# Side-chain changes in an antibody Fv against a bacterial DUF2750 domain-containing protein

The target, a DUF2750 domain-containing protein: MSDPLDNIAQFTPEQRLSYLVKECILNKQVWILTDQDGCVMLNTEDEDCTPVWPNEDFAKAWATGDWSECEPKAIDLKTWHSRWTQGLEDDDVAIAVFPSENEEGLVISAQEFDFELKTKARK

The starting Fv, with VH and VL each numbered sequentially: VH: QVQLQESGPGLVKPSQTLSLTCSFSGFSISEDLVVVGWIRQPSGKGLEWLAYIADNDPAEYNPSLKSRLTISKDTSKNQVSLKITSVTAADTAVYFCARAFFLNSDYWGQGTLVTVSS VL: DIQMTQSTSSLSASVGDRVTITCRASQRIGKSLAWYQQKPGKAVKLLIYYASILQSGVPSRFSGSGSGTDYTLTISSLQQEDFATYFCQQFSKFPLTFGQGTKLEIK

In silico complex, binder last:
């Protein structure tokens, strides 16, 4: 069976979102990138967003070139729900879903991401 | 062949409780990232989202109606139900059941008309 | 609440025409927008989600574009079966909200 890392280039945007949500729930954490100024911010067309990843390895793999000095950081899911979602909404910062080198992926609101995490958080 | 079918009373008197049932097939509410819920459309008007429920029981309600709405599920029967208390003529509408994946309502029922009249 | 506005309530066009239907959000919703088709007596049909992704089984003459607050649904060559009412919907923030609808009438 293929390793998910080997198949990522073939994922559709919705498959990337589905995979991200499932992995964050499984591991009870969300991975971001940080630099000396705080969390990494991307500017897409009309909005600021912060990228998130399913695990450390994906975040680190994306952190090349201009991002090579950035460090992955895990935010536990409880802190994400209680603090990060509201903080991102207050600052009008969206979520860039599991970006790769050539693609930023879907950009969704923090509220939308939070709801998806909650619908599959069991036990 | 995802299918959803609404069932309701047709006619309800003001101040009573409106009860709706959605029976669905071709999927289970227990599937990942799936929710089921209700959207209504008054005659000649736009669509109004009412509520969604997931298998693990988070529900979201339209806050303008939240005090009057209750959504519930029976996963083993593939059913989702909606109750609206204290109905008025403003609650007359076609009521649609819908499945959503990532909050996109990808399959809808045909709708059932409920009329609130004395 | 995010208000979704479809400024055109009714639009007339002929078979074969290129048709564009617009939708505007009262605040930024990014790509979290869907388009639906409603015909009398039929289940509502999802056409486009995440502003531009075509739902499975939907003809390729339908396309969506936009980001931020301004969105379009385009039908590249209108067919007889495309006369319907089209709704946009945002799913960025609760409560989920719909546009008022644009009725597409074939001349």
């Amino acid at each position: 069976m293929s390793d998910p890392l080997d198949n990522i280039a073939q994922f559709t945007p919705e498959q990337r979102l589905s995979y991200l949500v499932k992995e964050c729930i499984l591991n009870k954490q969300v991975w971001i990138l940080t630099d000396q100024d705080g969390c990494v911010m991307l500017n897409t067309e009309d909005e600021d967003c912060t990228p998130v990843w399913p695990n450390e390895d994906f975040a680190k793999a994306w952190a090349t070139g201009d991002w090579s000095e950035c460090e992955p950081k895990a935010i536990d899911l409880k802190t994400w729900h209680s603090r990060w979602t509201q903080g991102l909404e207050d600052d009008d910062v969206a979520i860039a879903v599991f970006p790769s080198e050539n693609e930023e992926g879907l950009v969704i609101s923090a509220q939308e991401f939070d709801f998806e995490l909650k619908t599959k958080a069991r036990k | 062949q995802v299918q959803l079918q609404e069932s309701g009373p047709g006619l309800v008197k003001p101040s009573q409780t409106l009860s709706l049932t959605c029976s669905f097939s071709g999927f289970s509410i227990s599937e990942d990232l799936v929710v089921v819920g209700w959207i209504r459309q008054p005659s000649g008007k736009g669509l109004e989202w009412l509520a969604y429920i997931a298998d693990n029981d988070p529900a979201e309600y339209n806050p303008s109606l939240k005090s009057r709405l209750t959504i519930s599920k029976d996963t083993s029967k593939n059913q989702v139900s909606l109750k609206i208390t204290s109905v008025t003529a403003a609650d007359t509408a076609v009521y649609f059941c819908a499945r959503a994946f990532f909050l996109n309502s990808d399959y809808w029922g045909q709708g059932t008309l409920v009329t609130v009249s004395s | 609440d995010i208000q979704m506005t479809q400024s055109t309530s009714s639009l007339s066009a002929s078979v074969g025409d290129r048709v564009t239907i617009t939708c505007r959000a009262s605040q930024r919703i990014g790509k979290s927008l869907a388009w639906y088709q409603q015909k009398p007596g039929k289940a509502v049909k999802l056409l486009i989600y995440y502003a531009s992704i075509l739902q499975s089984g939907v003809p390729s003459r339908f396309s969506g574009s936009g980001s931020g607050t301004d969105y379009t649904l385009t039908i590249s060559s209108l067919q007889q079966e495309d006369f319907a009412t089209y709704f946009c919907q945002q799913f960025s923030k609760f409560p989920l909200t719909f546009g008022q609808g644009t009725k597409l009438e074939i001349k």

All structures and binding outcomes here were computed, and none was measured.

## Mutant 1: VL Y50I/F91R

Change: VL Y50I/F91R. Predicted hold on the target: looser than that of the starting design, which remained the template. VL Tyr50 had rested against target Leu106 and Ile108 and hydrogen-bonded to Glu112, which VL Phe91 also touched. The mutant could not be placed reliably on the target. Losing the aromatic rings may have mattered, but neither change could be blamed individually.

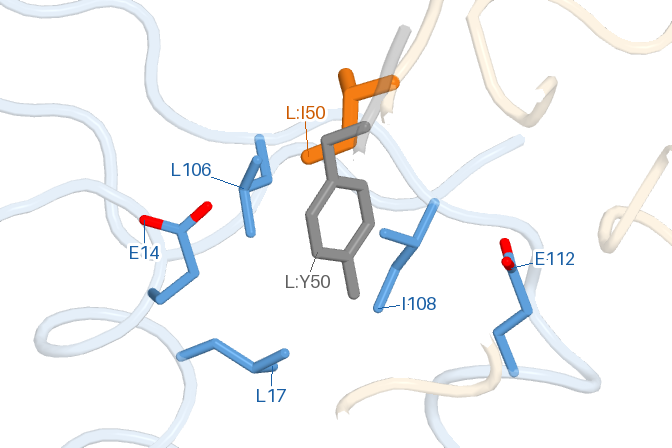
VL Y50I near target Leu106, Ile108 and Glu112, with the old side chain gray, the new one orange and target residues blue. Dashes in these pictures mark polar contacts in a single prediction; the text follows the consensus of the predictions, so the two can differ.

## Mutant 2: VH E60S/VL I53W

I'd call VH E60S/VL I53W a loser for predicted binding, and it was dropped. VH Glu60 had lain against target Phe115, while VL Ile53 had made no consistent contact. The mutant's modelled position was too uncertain to reveal a cause.

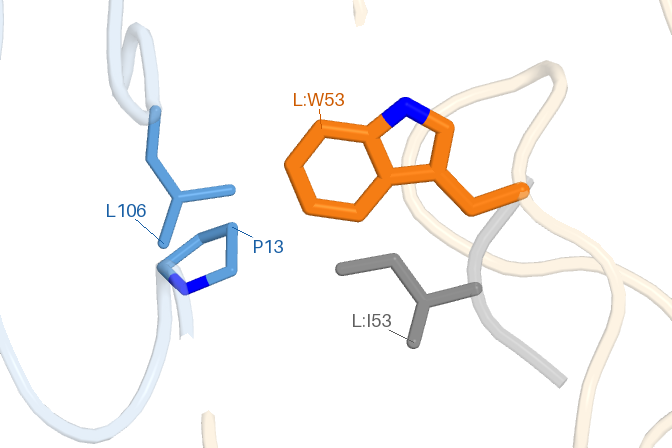
VL I53W beside target Pro13 and Leu106.

## Mutant 3: VH F102R

With VH F102R, the binder was predicted to bind far more tightly, and this mutant became the template. In CDR-H3, Phe102 had contacted target Leu17, Ser18 and Glu116. Arginine instead formed salt bridges with target Glu14 and Glu112 and lay against Leu106.

The binder also shifted, bringing VH Asp32 to target Ser18 and VH Leu33 to Leu17, while VL Arg28 left target Asp46. A positive charge suited the acidic surroundings, but the gain may have owed more to replacing a rigid ring with a flexible chain that let the interface resettle.

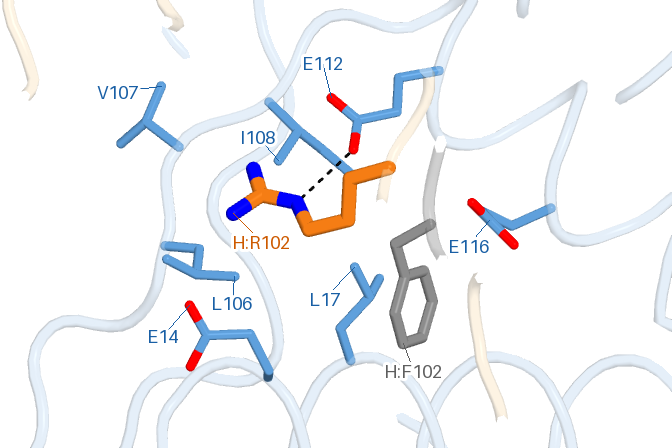
VH F102R among target Glu14, Leu17, Leu106, Glu112 and Glu116.

## Mutant 4: VH P58Y

For VH P58Y, the computed result was a large gain in binding over the template, and the change was carried forward. In CDR-H2, Pro58 had only grazed target Lys118. Tyrosine spread across target Phe115, Lys118 and Thr119, and nearby VH Asn56 gained hydrogen bonds to the backbone of target Lys118 and Ala121. The broad ring probably covered nonpolar parts of this helix that proline could not reach.

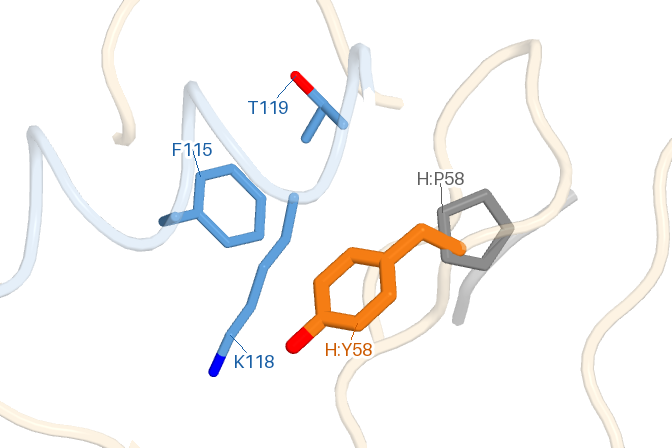
VH P58Y with target Phe115, Lys118 and Thr119.

## Mutant 5: VH F101Y

Change: VH F101Y. Predicted hold on the target: about the same, so the template stood. VH Phe101 had leaned on target Glu14, whereas tyrosine only brushed it. The added hydroxyl apparently found no useful partner.

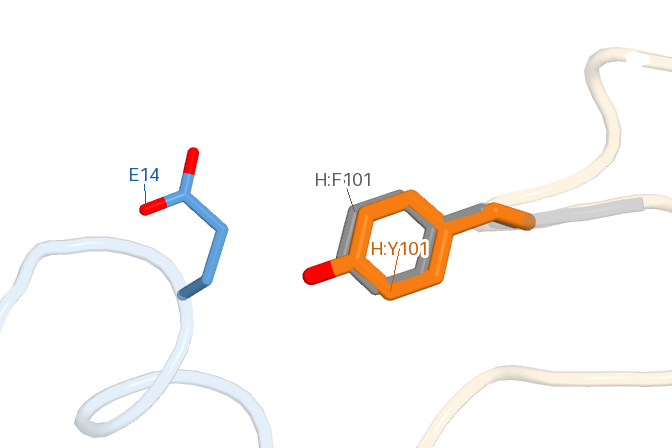
VH F101Y next to target Glu14.

## Mutant 6: VL K31H

I'd call VL K31H neutral for predicted binding, and it was not kept. In CDR-L1, Lys31 had formed a salt bridge with Asp46 in a target loop. Histidine touched and hydrogen-bonded to the same aspartate, which also gained a hydrogen bond from VL Ser67. One polar arrangement seemed to substitute for another.

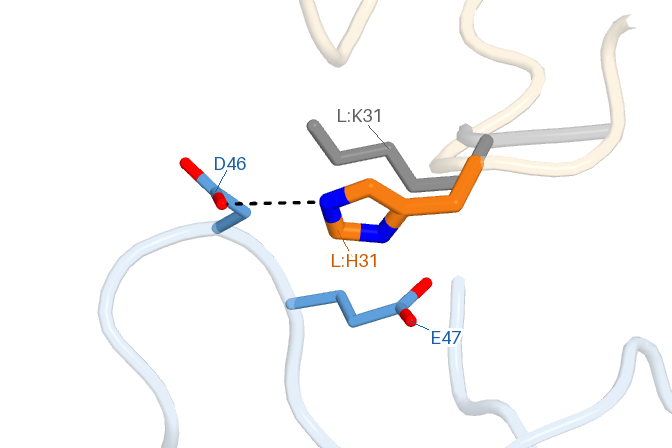
VL K31H near target Asp46 and Glu47.

## Mutant 7: VH L103K

With VH L103K, the binder was predicted to bind less tightly, so leucine stayed. This CDR-H3 leucine had fitted against target Glu112 and Phe115. Lysine kept only the Phe115 contact and made no salt bridge with the glutamate. VL Lys93 and Phe94 also lost packing against target Glu89 and Gln111, respectively. The site probably preferred a nonpolar shape to an unpaired charge.

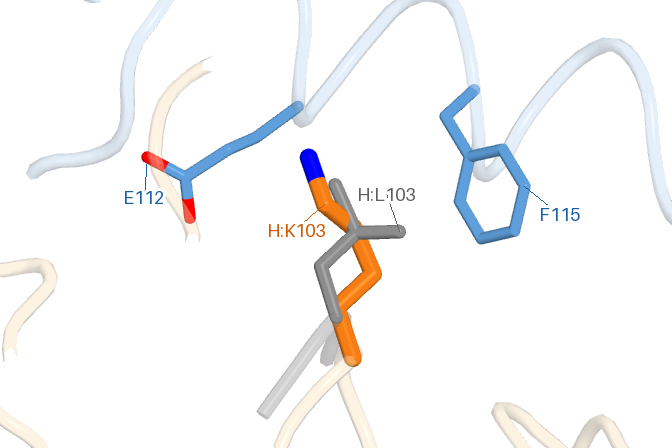
VH L103K beside target Glu112 and Phe115.

## Mutant 8: VH D57Y

For VH D57Y, the computed result was a loss of binding relative to the template, which was retained. In CDR-H2, Asp57 had formed a salt bridge with target Lys123, whereas tyrosine found no lasting contact. VH Asp32 also lost its links to target Ser18, Lys22 and Lys120. Removing a negative charge may have loosened the grip on this lysine-rich region.

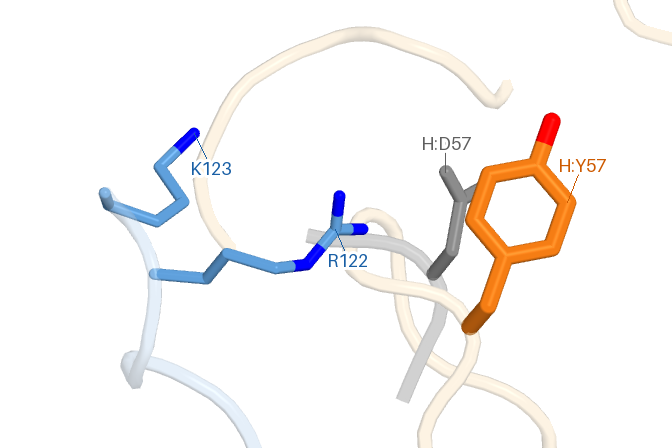
VH D57Y near target Arg122 and Lys123.

## Mutant 9: VH V35A/VL F91T

Change: VH V35A/VL F91T. Predicted hold on the target: neither tighter nor looser, and the pair was not adopted. Alanine at VH 35 still reached target Phe115, as valine had. VL Phe91 had only skimmed target Ser109 and Glu112, and threonine remained faintly in touch with Ser109. The lost bulk seemed dispensable, although opposing effects could have cancelled.

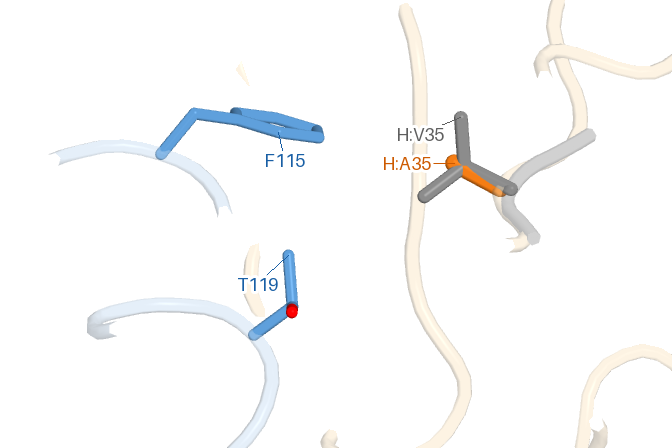
VH V35A with target Phe115 and Thr119.

## Mutant 10: VH Y58D/VL S32N

I'd call VH Y58D/VL S32N a loser by a wide margin for predicted binding, and it was discarded. Aspartate gave up the tyrosine's contacts with target Phe115, Lys118 and Thr119 for a salt bridge to Lys123. VL Asn32 hydrogen-bonded to target Ser109, which serine had scarcely reached. Given mutant 4, the missing ring was the likelier cause, though the changes were not separated.

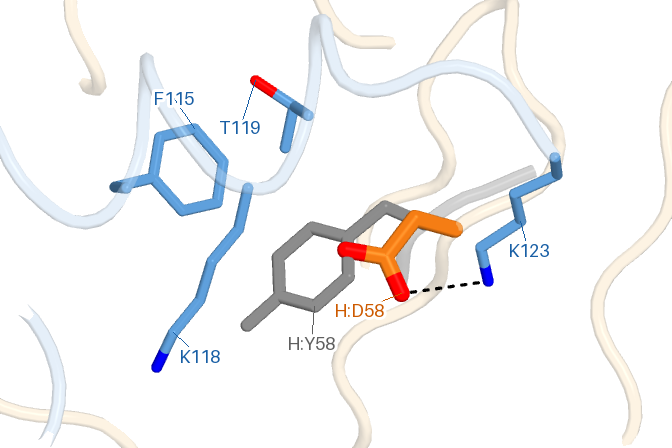
VH Y58D among target Phe115, Lys118, Thr119 and Lys123.

## Mutant 11: VH F101K/L103V

With VH F101K/L103V, the binder was expected to bind less tightly, and the template stood. VH Lys101 only grazed target Glu14, where phenylalanine had packed. VH Val103 kept target Phe115 but lost Glu112, as did the salt bridge from VH Arg102. As in mutant 7, leucine's fit may have been hard to replace, but either change could have contributed.

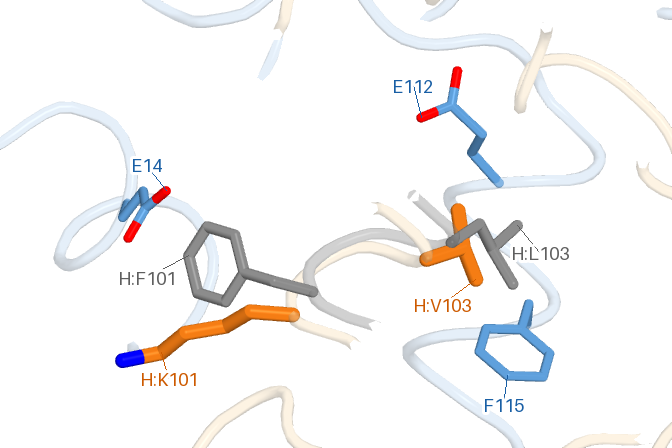
VH F101K/L103V near target Glu14, Glu112 and Phe115.

## Mutant 12: VL K31R

For VL K31R, computed binding was on a par with the template, so lysine stayed. Arginine preserved the salt bridge to target Asp46 and added packing against it. Lysine, histidine and arginine all seemed adequate partners for this acidic loop.

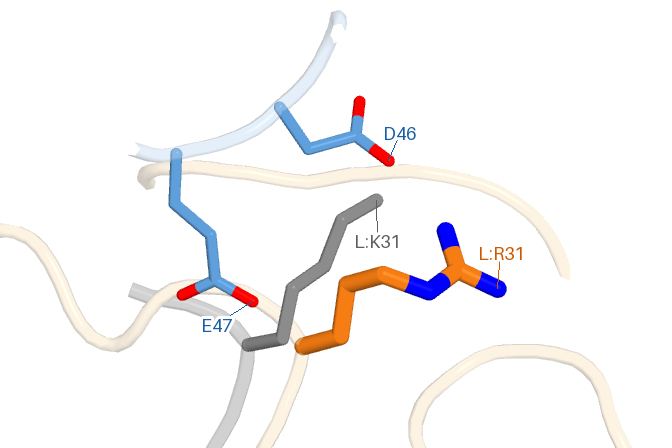
VL K31R beside target Asp46 and Glu47.

## Mutant 13: VH L33N/N56V

Change: VH L33N/N56V. Predicted hold on the target: much looser, and the pair was dropped. In CDR-H1, Leu33 had nestled against target Glu14, Leu17 and Glu116, but asparagine turned to hydrogen-bond with Lys120. VH Val56 still touched target Thr119, but lacked the amide for Asn56's hydrogen bonds to the backbone of Lys118, Thr119 and Ala121. VH Asp32 lost its polar contacts too. Each change plausibly removed chemistry its site needed, though their shares were unknown.

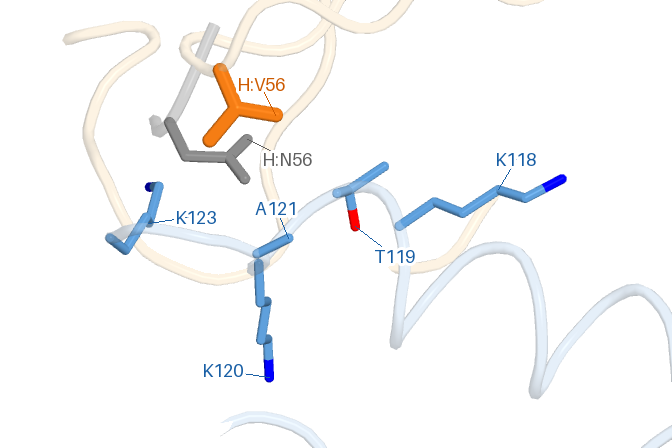
VH N56V with target Lys118, Thr119, Lys120 and Ala121.

## Mutant 14: VH R102L

I'd call VH R102L neutral for predicted binding, and arginine was retained. Leucine lay against target Glu14, giving up the salt bridges to Glu14 and Glu112 and the contacts with Leu17 and Leu106. VL Ser32 and Phe91 picked up target Glu112, perhaps in compensation. Charge was evidently not essential here, which suggested that mutant 3 had benefited largely from removing phenylalanine.

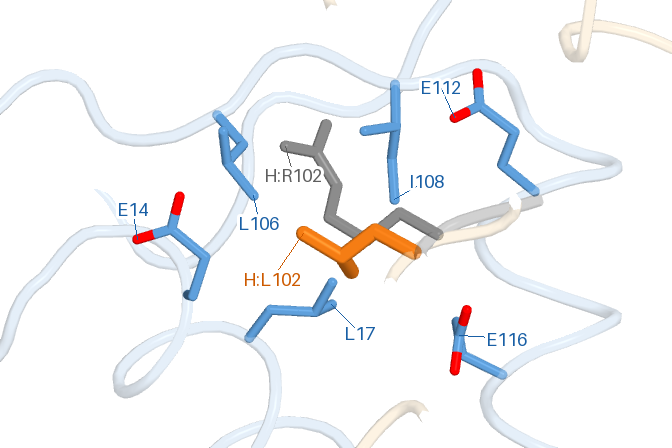
VH R102L among target Glu14, Leu17, Leu106 and Glu112.

## Mutant 15: VH S30G/VL F91T

With VH S30G/VL F91T, the binder was predicted to bind more tightly, and both changes were kept. Before and after, VH position 30 only brushed target Lys120, and VL position 91 hardly reached Glu112. Elsewhere, VH Leu33 gained target Ser18, and VL Tyr50 exchanged its hydrogen bond to Glu112 for one to the Val107 backbone and packing against Leu106.

The contacts did not clearly explain the gain, since VL Tyr50 had moved similarly in weaker mutants. VL F91T had also been part of a neutral pair, but neither change was tried alone.

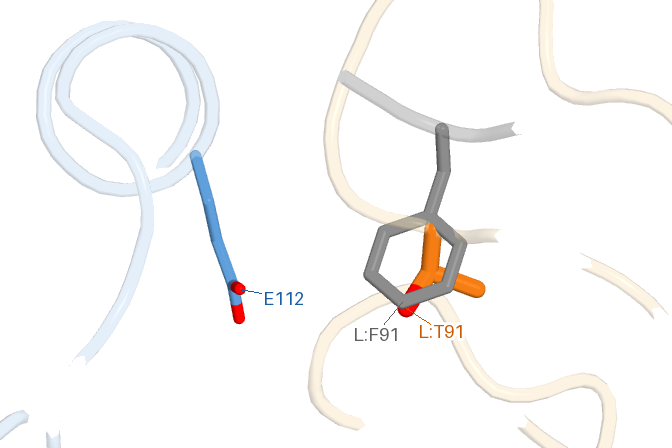
VL F91T next to target Glu112.

## What the target wanted from a binder

The best design carried VH S30G/P58Y/F102R and VL F91T. Its interface was modelled with confidence, and it was predicted to bind far better than the start.

Its sequence: VH: QVQLQESGPGLVKPSQTLSLTCSFSGFSIGEDLVVVGWIRQPSGKGLEWLAYIADNDYAEYNPSLKSRLTISKDTSKNQVSLKITSVTAADTAVYFCARAFRLNSDYWGQGTLVTVSS VL: DIQMTQSTSSLSASVGDRVTITCRASQRIGKSLAWYQQKPGKAVKLLIYYASILQSGVPSRFSGSGSGTDYTLTISSLQQEDFATYFCQQTSKFPLTFGQGTKLEIK

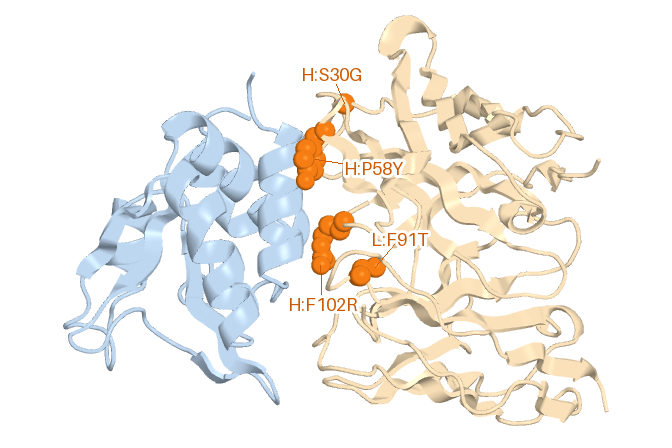
The whole final complex, with the target pale blue, the binder pale orange and side chains that differ from the start as orange spheres.

The predictions favored covering the target helix around Phe115, Lys118 and Thr119, with tyrosine at VH 58 and leucine at VH 103. Near target Glu14 and Glu112, VH 102 did well with arginine or leucine, and far less well with phenylalanine. Leucine at VH 33 for packing and asparagine at VH 56 for backbone hydrogen bonds also looked important, though they were only tested together.

Acidic side chains suited the target's lysines. VH Asp32 paired with target Lys22 and Lys120, and aspartate was favored over tyrosine at VH 57, although its salt bridge was absent from the final model. VL Tyr50 stayed against target Leu106 and Val107, while VL 31 accepted several polar partners for the acidic loop.

The predictions argued against lysine at VH 103 and against giving up nonpolar packing at VH 33 or 58 for a polar contact. An opposite charge nearby on the target was not enough to make a charged substitution pay.